# Fitting a nanobody to a bacterial Ig-like protein

The starting design is a 120-residue nanobody that rests its three binding loops, CDR1 to CDR3, against a bacterial Ig-like domain-containing protein from Clostridiaceae. All structures and binding effects described here are computed predictions, not measurements.

Target sequence: MRKMTSVFIVLLLSIAFTGCKNESYVSDLEINNVHGVSISEVTLLEDKLNFNLVNESDQRIYFGADIRLERKRFGKWYKVDKANRAEFPAPLYDLSPESKEEYSWPLDFWENMKNGDYRLIKEIYITEYNELFKREEPGDELYYIVREFELKQ

Starting nanobody: QVQLQESGGGSVQAGGSLRLSCVASGSTISGFDVDWYRQAPGKQRELVAGITSSGRTNYGDFVKGRFTISRDNAKNTVYLQMDSLKPEDTAVYYCAAFRFISPRSADTYWGHGTQVTVSS

Predicted complex (target, then binder):
Amino acid sequence: MRKMTSVFIVLLLSIAFTGCKNESYVSDLEINNVHGVSISEVTLLEDKLNFNLVNESDQRIYFGADIRLERKRFGKWYKVDKANRAEFPAPLYDLSPESKEEYSWPLDFWENMKNGDYRLIKEIYITEYNELFKREEPGDELYYIVREFELKQ
Amino acid sequence: QVQLQESGGGSVQAGGSLRLSCVASGSTISGFDVDWYRQAPGKQRELVAGITSSGRTNYGDFVKGRFTISRDNAKNTVYLQMDSLKPEDTAVYYCAAFRFISPRSADTYWGHGTQVTVSS
Repeated sequence: MRKMTSVFIVLLLSIAFTGCKNESYVSDLEINNVHGVSISEVTLLEDKLNFNLVNESDQRIYFGADIRLERKRFGKWYKVDKANRAEFPAPLYDLSPESKEEYSWPLDFWENMKNGDYRLIKEIYITEYNELFKREEPGDELYYIVREFELKQ
Repeated sequence: QVQLQESGGGSVQAGGSLRLSCVASGSTISGFDVDWYRQAPGKQRELVAGITSSGRTNYGDFVKGRFTISRDNAKNTVYLQMDSLKPEDTAVYYCAAFRFISPRSADTYWGHGTQVTVSS
């Protein structure tokens, strides 16, 4: 059974600690922020994380509805799962230069939200001009806009 | 699905004005970019004006200063105000609504077109 081999390998990699680290949860993101695009300070109010995606650049940006969360442990970033396995519709939204998008996300949207160090990650595309269709559209390169914060409940 | 219906076309003398409307049904237009195109007989379709879902506008070079695109999401409508019309503006005018689902893919819906005729 190939499943036993995978479990054995994971257990060997956690020798230094009493618990297993799940390698599939370790973040593989290469953060490539965009100048002038940011996530504001994250605040906790009424069990909701409140923040803005802020576009102070001169370019239109595009993004899906999702936002990613990672927790810092032992010098590594680990993915945080969503509690209800929400599916986000396919459409991309856009944000004009010199504008912002407000967010208020309930903490219970994610699993196992303990106090600690976290980062929010928003995946965006930057506008490019398509000569074939004579229009602006999202470019192919994916950018990760990141904001670190501490959760204290 | 989104269905688009243009209106406001007709005949006008050079120097006159027309206001085109593109009314959406079947879904809200608020999440879509909307473009106006035109096509005269024997010519390629060309972009007249565009307005993004957030209200940012762009215009074809030939239009600059004469036409204004706007949207009213509460009425599910996009407008093209056409001033200082010239005989070369004679064409069928189409609205099209786009929504991107990925960098390489957009859902696109077209209206049926409205005739604009500008006489000397």

Residues are numbered sequentially along each chain, without an antibody numbering scheme.

In CDR3, Phe100 forms a backbone-to-backbone hydrogen bond with target Leu92 and lies against target Arg135, Glu137 and Pro138. Its neighbours Phe98, Arg99 and Pro103 add packing, while Arg104 pairs with target Asp140. CDR1 and CDR2 supply mostly polar contacts. Each mutant is built on, and compared with, the best design so far.

## CDR3 and the polar contacts beside it

The first mutant changes Asp33 to Glu in CDR1 and Ser102 to Phe in CDR3, and is predicted to impair binding severely. Asp33 normally forms a salt bridge with target Arg60, while Ser102 grazes target Leu92 and Pro138. The mutant has no reliable placement on the target, and either the longer acid or the bulky ring could be responsible.

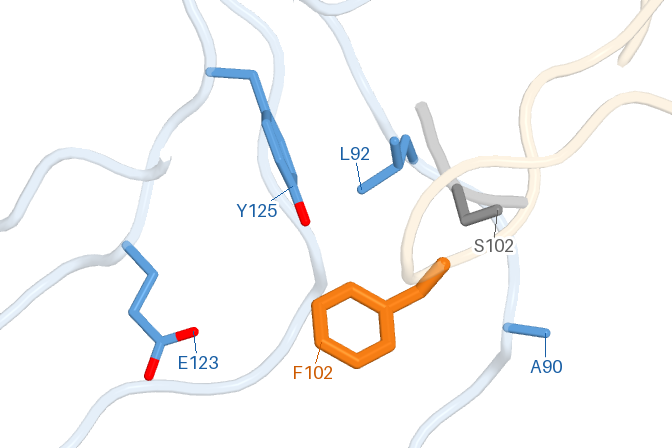
Ser102 to Phe, with the old side chain gray, the new one orange, and target Ala90, Leu92, Glu123 and Tyr125 blue. Throughout, dashed lines are the polar contacts of just the one model drawn; the description keeps to bonds found in a majority of the models.

Changing Phe100 to Asn alone gives a design that is far inferior by the score. A small polar amide replaces the ring that lay across target Arg135, Glu137 and Pro138, and the binding mode becomes uncertain. Asn has the same backbone groups for bonding to target Leu92, so lost side-chain packing is the likely cause.

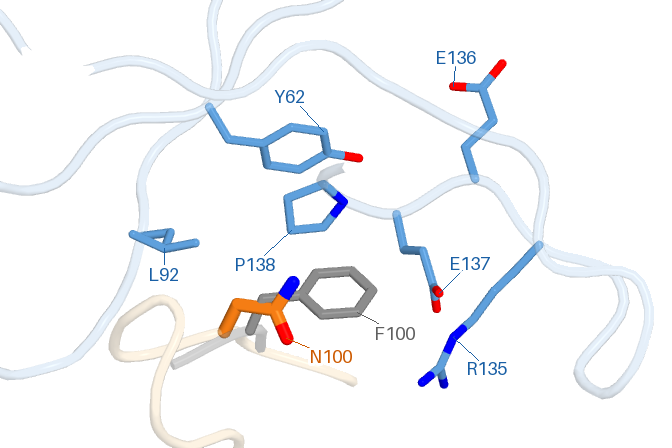
Phe100 to Asn, overlaid on the earlier pose near target Leu92, Arg135, Glu137 and Pro138.

Arg99 to Asn with Ser102 to Thr, both in CDR3, is predicted to impair binding greatly. Arg99 had rested on target Pro91, and no convincing complex now emerges. Asn may be too short to reach the proline, though the added branch at position 102 could also matter.

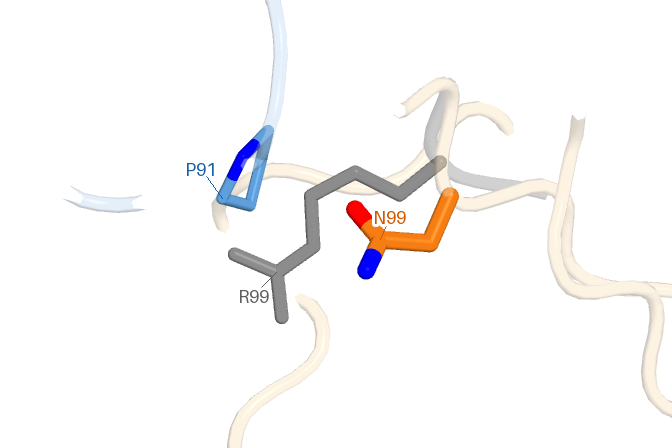
Arg99 to Asn beside target Pro91.

The next mutant combines Ser54 to Asp in CDR2 with Pro103 to Thr in CDR3, and by the score it is much inferior. Ser54 had hydrogen-bonded to target Ser96, and Pro103 had nestled against target Tyr125, Gly139 and Asp140. No dependable pose remains, perhaps because of the new charge or because the loop loses proline's stiffness.

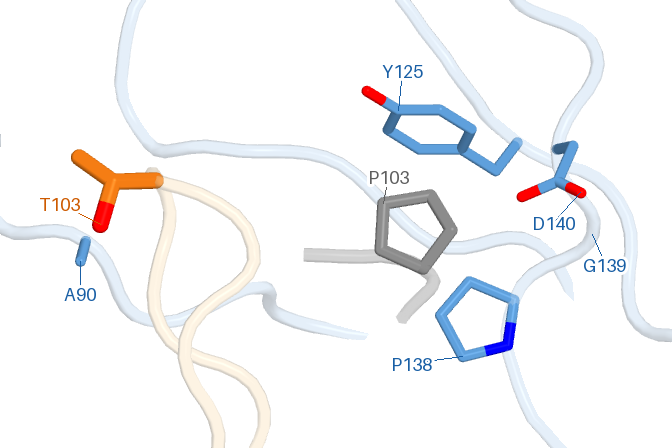
Pro103 to Thr, overlaid on the earlier pose near target Tyr125, Gly139 and Asp140.

Within CDR3, Ile101 to Leu plus Arg104 to Trp is predicted to impair binding sharply. Ile101 only brushed target Ala90, Pro91 and Leu92, whereas Arg104 made a salt bridge with target Asp140 that neutral Trp cannot make. That makes the lost charge a plausible suspect, but the changes are not separated and the new contacts are uncertain.

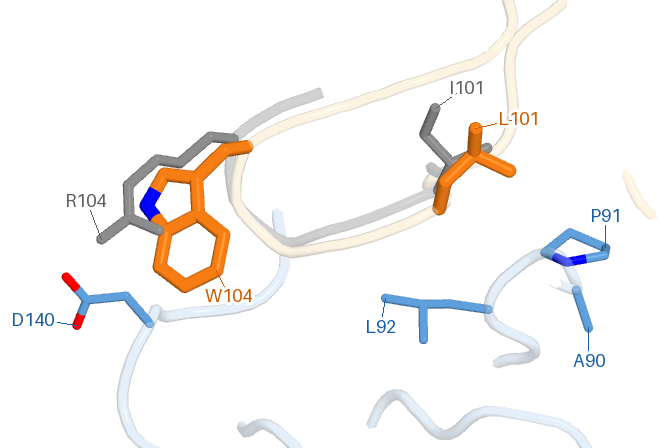
Arg104 to Trp and Ile101 to Leu, with target Ala90, Pro91, Leu92 and Asp140.

Asp33 to Asn in CDR1, paired with Thr108 to Asp in CDR3, is inferior by the score. The salt bridge to target Arg60 disappears, Asn33 finds no lasting partner, and the nanobody adopts a different pose. Position 108 has no stable target contact before or after, so contacts cannot explain any part it plays.

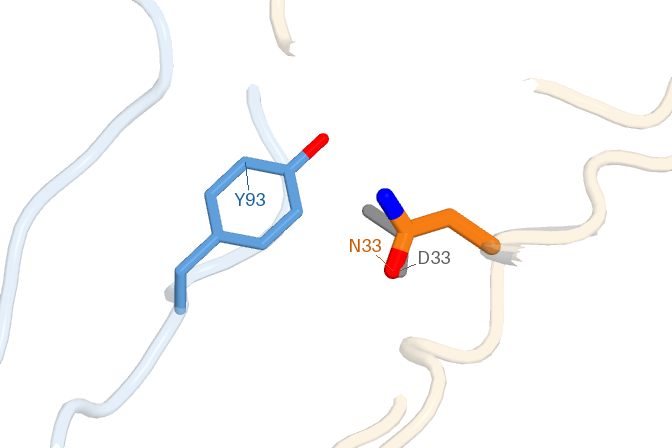
Asp33 to Asn near target Tyr93, with the old binder overlaid on the new pose.

## Around target Leu92 and Tyr125

On its own, Pro103 to Ile is predicted to impair binding. The proline's fit against target Tyr125, Gly139 and Asp140 gives way to an ill-defined complex. Since Ile is also nonpolar, the result suggests that proline's compact shape or its restraint on the backbone matters here.

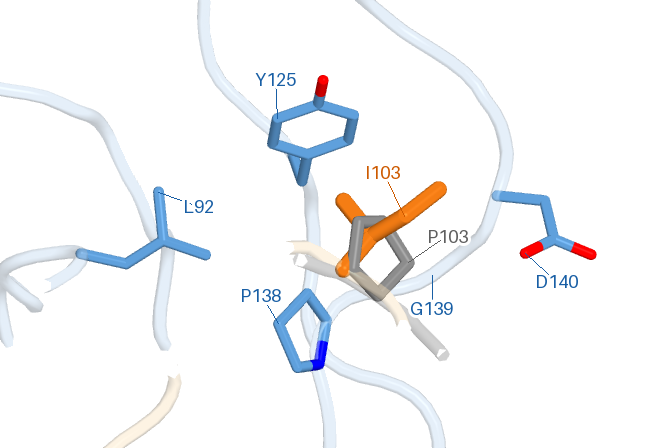
Pro103 to Ile among target Leu92, Tyr125, Pro138, Gly139 and Asp140.

A mutant carrying Ser53 to Tyr in CDR2 and Arg99 to Asn in CDR3 is far inferior by the score. It cannot be placed with confidence. A large ring replaces the serine that hydrogen-bonded to target Asp94, and the side chain that met target Pro91 is shortened again. Either could unsettle the fit.

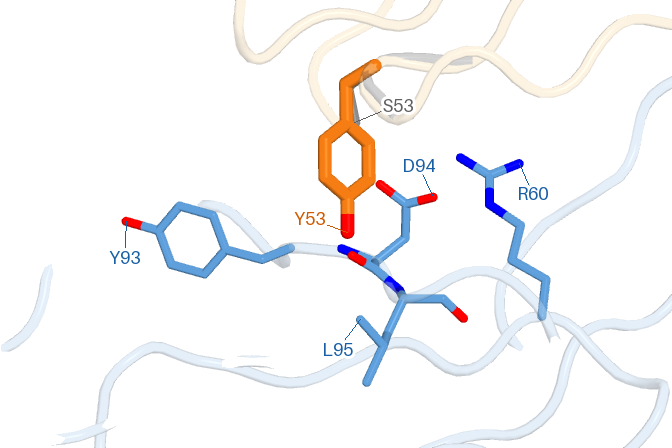
Ser53 to Tyr, overlaid on the earlier pose near target Arg60, Tyr93, Asp94 and Leu95.

The single change Ser102 to Tyr is predicted to impair binding. Serine made only glancing contact with target Leu92 and Pro138, and the tyrosine version has no trustworthy pose. Together with the earlier Phe mutant, this hints that there is little room for a ring at this point in CDR3.

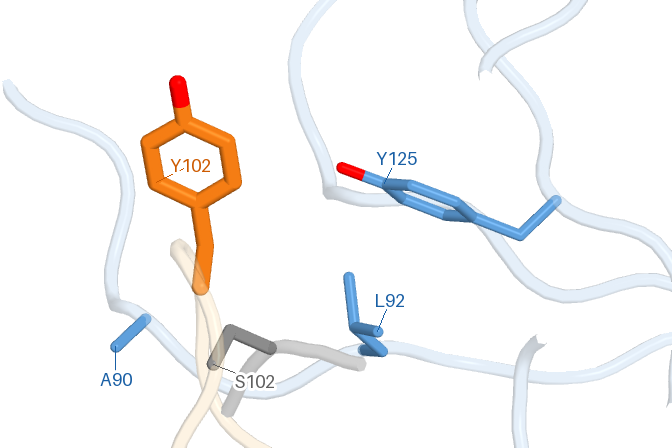
Ser102 to Tyr, overlaid on the earlier pose near target Ala90, Leu92 and Tyr125.

Phe100 to Ile with Thr108 to Glu proves greatly inferior by the score, so the starting design remains the best design so far. The mutant's position on the target is unresolved. Branched Ile probably cannot cover target Arg135, Glu137 and Pro138 as a flat ring does. Thr108 had no lasting contact, although adding a charge there may still contribute.

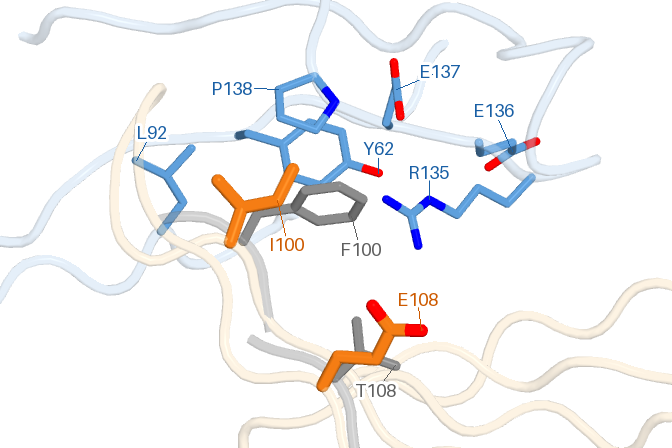
Phe100 to Ile and Thr108 to Glu, overlaid on the earlier pose with target Leu92, Arg135, Glu137 and Pro138.

## CDR1 and the middle of CDR3

Combining Asp33 to Asn with Ile101 to Leu is predicted to improve binding, and both changes are carried forward. Asn33 gives up the salt bridge to target Arg60, while Leu101 skims target Ala90, Pro91 and Leu92 much as Ile did.

The larger difference is that the nanobody shifts. Its Thr52, Ser53 and Ser54 let go of target Arg60, Asp94 and Ser96, respectively. In exchange, binder Asp35 forms a salt bridge with target Arg135, and binder Tyr37 and Leu47 settle against target Phe133. This new footing may explain the gain. Neither change can take the credit alone, and each appeared earlier in an inferior mutant with a different partner.

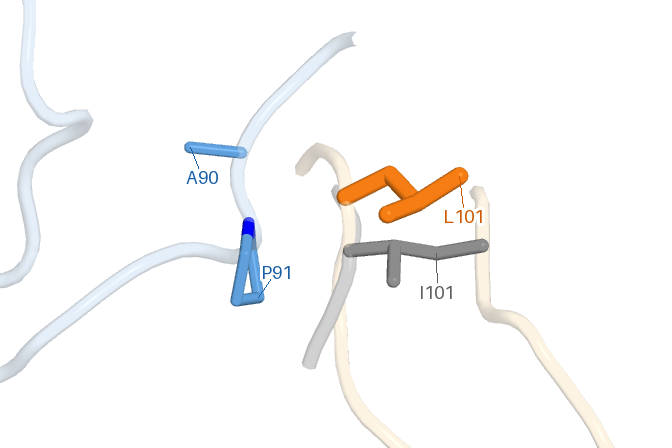
Ile101 to Leu beside target Ala90 and Pro91.

On this new background, Asp35 to Phe with Phe100 to Leu is predicted to impair binding heavily. The first change removes the acid that paired with target Arg135. The second removes the ring that, since the shift, lay on target Leu92, Glu137 and Pro138. No credible pose survives, and both losses could contribute.

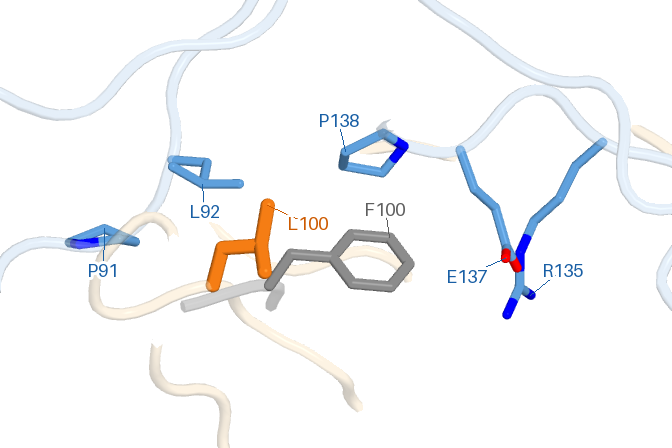
Phe100 to Leu, overlaid on the earlier pose near target Leu92, Arg135, Glu137 and Pro138.

Changing Phe98 to Gly and Pro103 to Met yields a far inferior design by the score. Phe98 had leaned on target Arg135, and Pro103 on target Tyr125, Pro138, Gly139 and Asp140. The mutant lacks a well-defined binding mode. Besides altering that packing, both replacements allow more backbone motion, which may loosen CDR3.

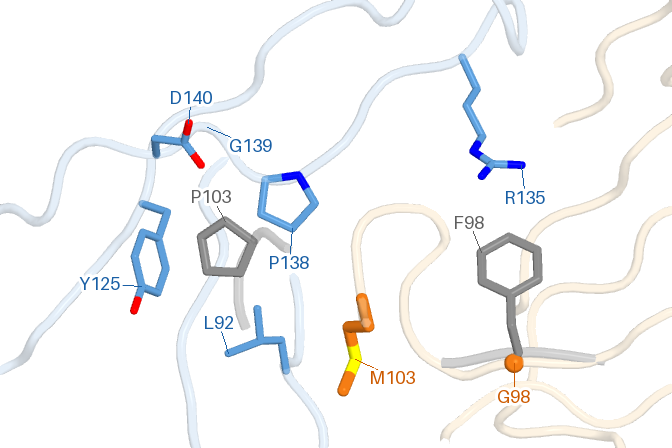
Pro103 to Met and Phe98 to Gly, overlaid on the earlier pose with target Tyr125, Arg135, Pro138 and Asp140.

Phe100 to Trp, made alone, is predicted to improve binding greatly, and this becomes the best design so far. Trp keeps the backbone hydrogen bond to target Leu92 and touches the same target residues: Leu92, Glu137 and Pro138. Nearby, binder Arg104 now also presses against target Asp140. The larger indole ring probably covers the patch more fully, which fits the poor showing of mutants with Asn, Ile or Leu here.

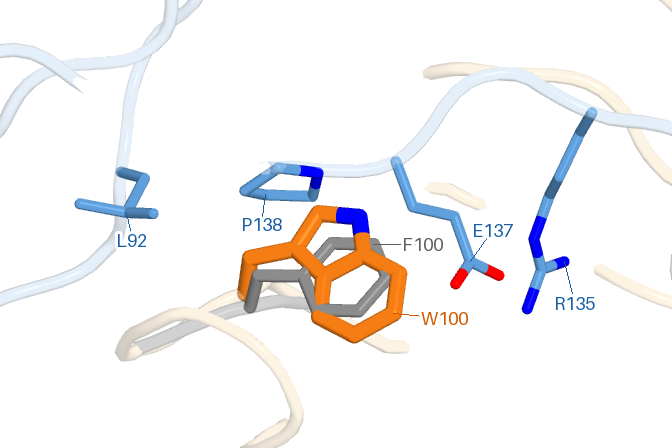
Phe100 to Trp with target Leu92, Arg135, Glu137 and Pro138.

## The flanks at target Phe133 and Tyr125

Asn58 to Gln in CDR2, together with Arg99 to Gln in CDR3, is much inferior by the score. Asn58 had hydrogen-bonded to the backbone of target Phe133 and lain against target Lys134 and Arg135, while Arg99 covered target Pro91. The new arrangement is uncertain. An extra carbon at position 58 could misalign the hydrogen bond, or the shorter, neutral residue at 99 could be at fault.

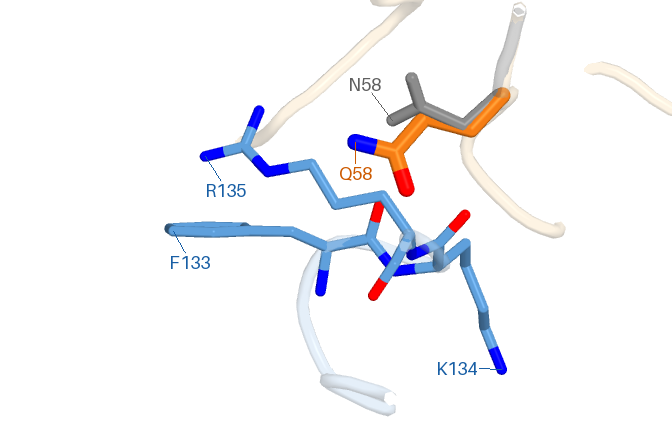
Asn58 to Gln, overlaid on the earlier pose near target Phe133, Lys134 and Arg135.

Pro103 to Arg is predicted to impair binding. Arg103 makes a hydrogen bond involving backbone with target Tyr125, and binder Ser102 gains contact with that tyrosine. These additions apparently do not repay the loss of proline's packing against target Tyr125, Gly139 and Asp140.

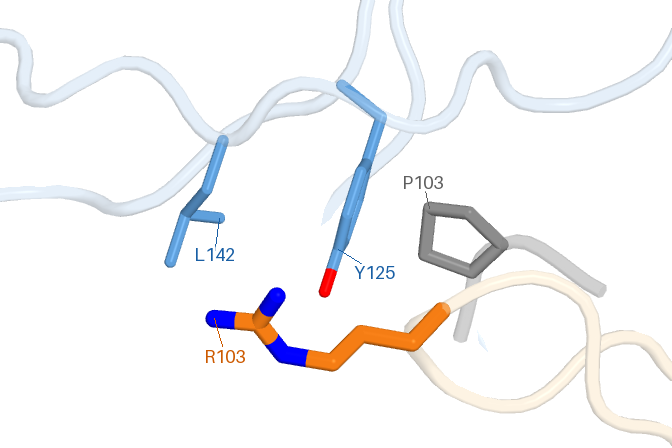
Pro103 to Arg near target Tyr125 and Leu142, with the old binder overlaid on the new pose.

## The whole interface

The best design overall carries Asp33 to Asn, Ile101 to Leu and Phe100 to Trp. It is far superior to the start by the score, and its interface is predicted with confidence.

Final nanobody: QVQLQESGGGSVQAGGSLRLSCVASGSTISGFNVDWYRQAPGKQRELVAGITSSGRTNYGDFVKGRFTISRDNAKNTVYLQMDSLKPEDTAVYYCAAFRWLSPRSADTYWGHGTQVTVSS

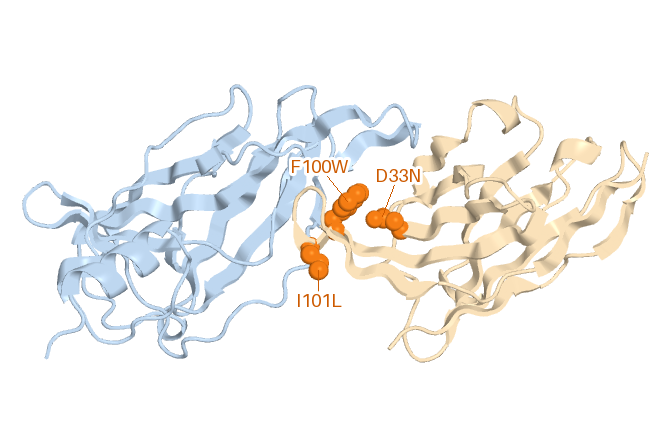
The final complex, with the target pale blue, the binder pale orange and the side chains that differ from the start as orange spheres.

Against this target, the predictions favor a large aromatic residue at binder position 100, with Trp the best of those tried, lying across target Leu92, Glu137 and Pro138. They also favor proline at 103 against target Tyr125, and a small residue such as serine at 102. Single changes support each of these preferences.

Paired changes give less certain support for keeping the binder's Phe98 and acidic Asp35 on target Arg135, its long Arg99 on target Pro91, its basic Arg104 at target Asp140, and its short amide Asn58 at the backbone of target Phe133. The final model also places binder Leu47 against target Phe133, with salt bridges from binder Asp61 to target Lys134 and from binder Arg56 to target Asp94, although Arg56 sits close to the like-charged target Arg60. Those three binder positions are untested.

The predictions disfavor smaller, nonaromatic residues at 100, bulky rings at 102 and replacements for Pro103. They can tolerate losing the original polar contacts of binder residues 33, 53 and 54 when the nanobody gains a hold around target Phe133 and Arg135.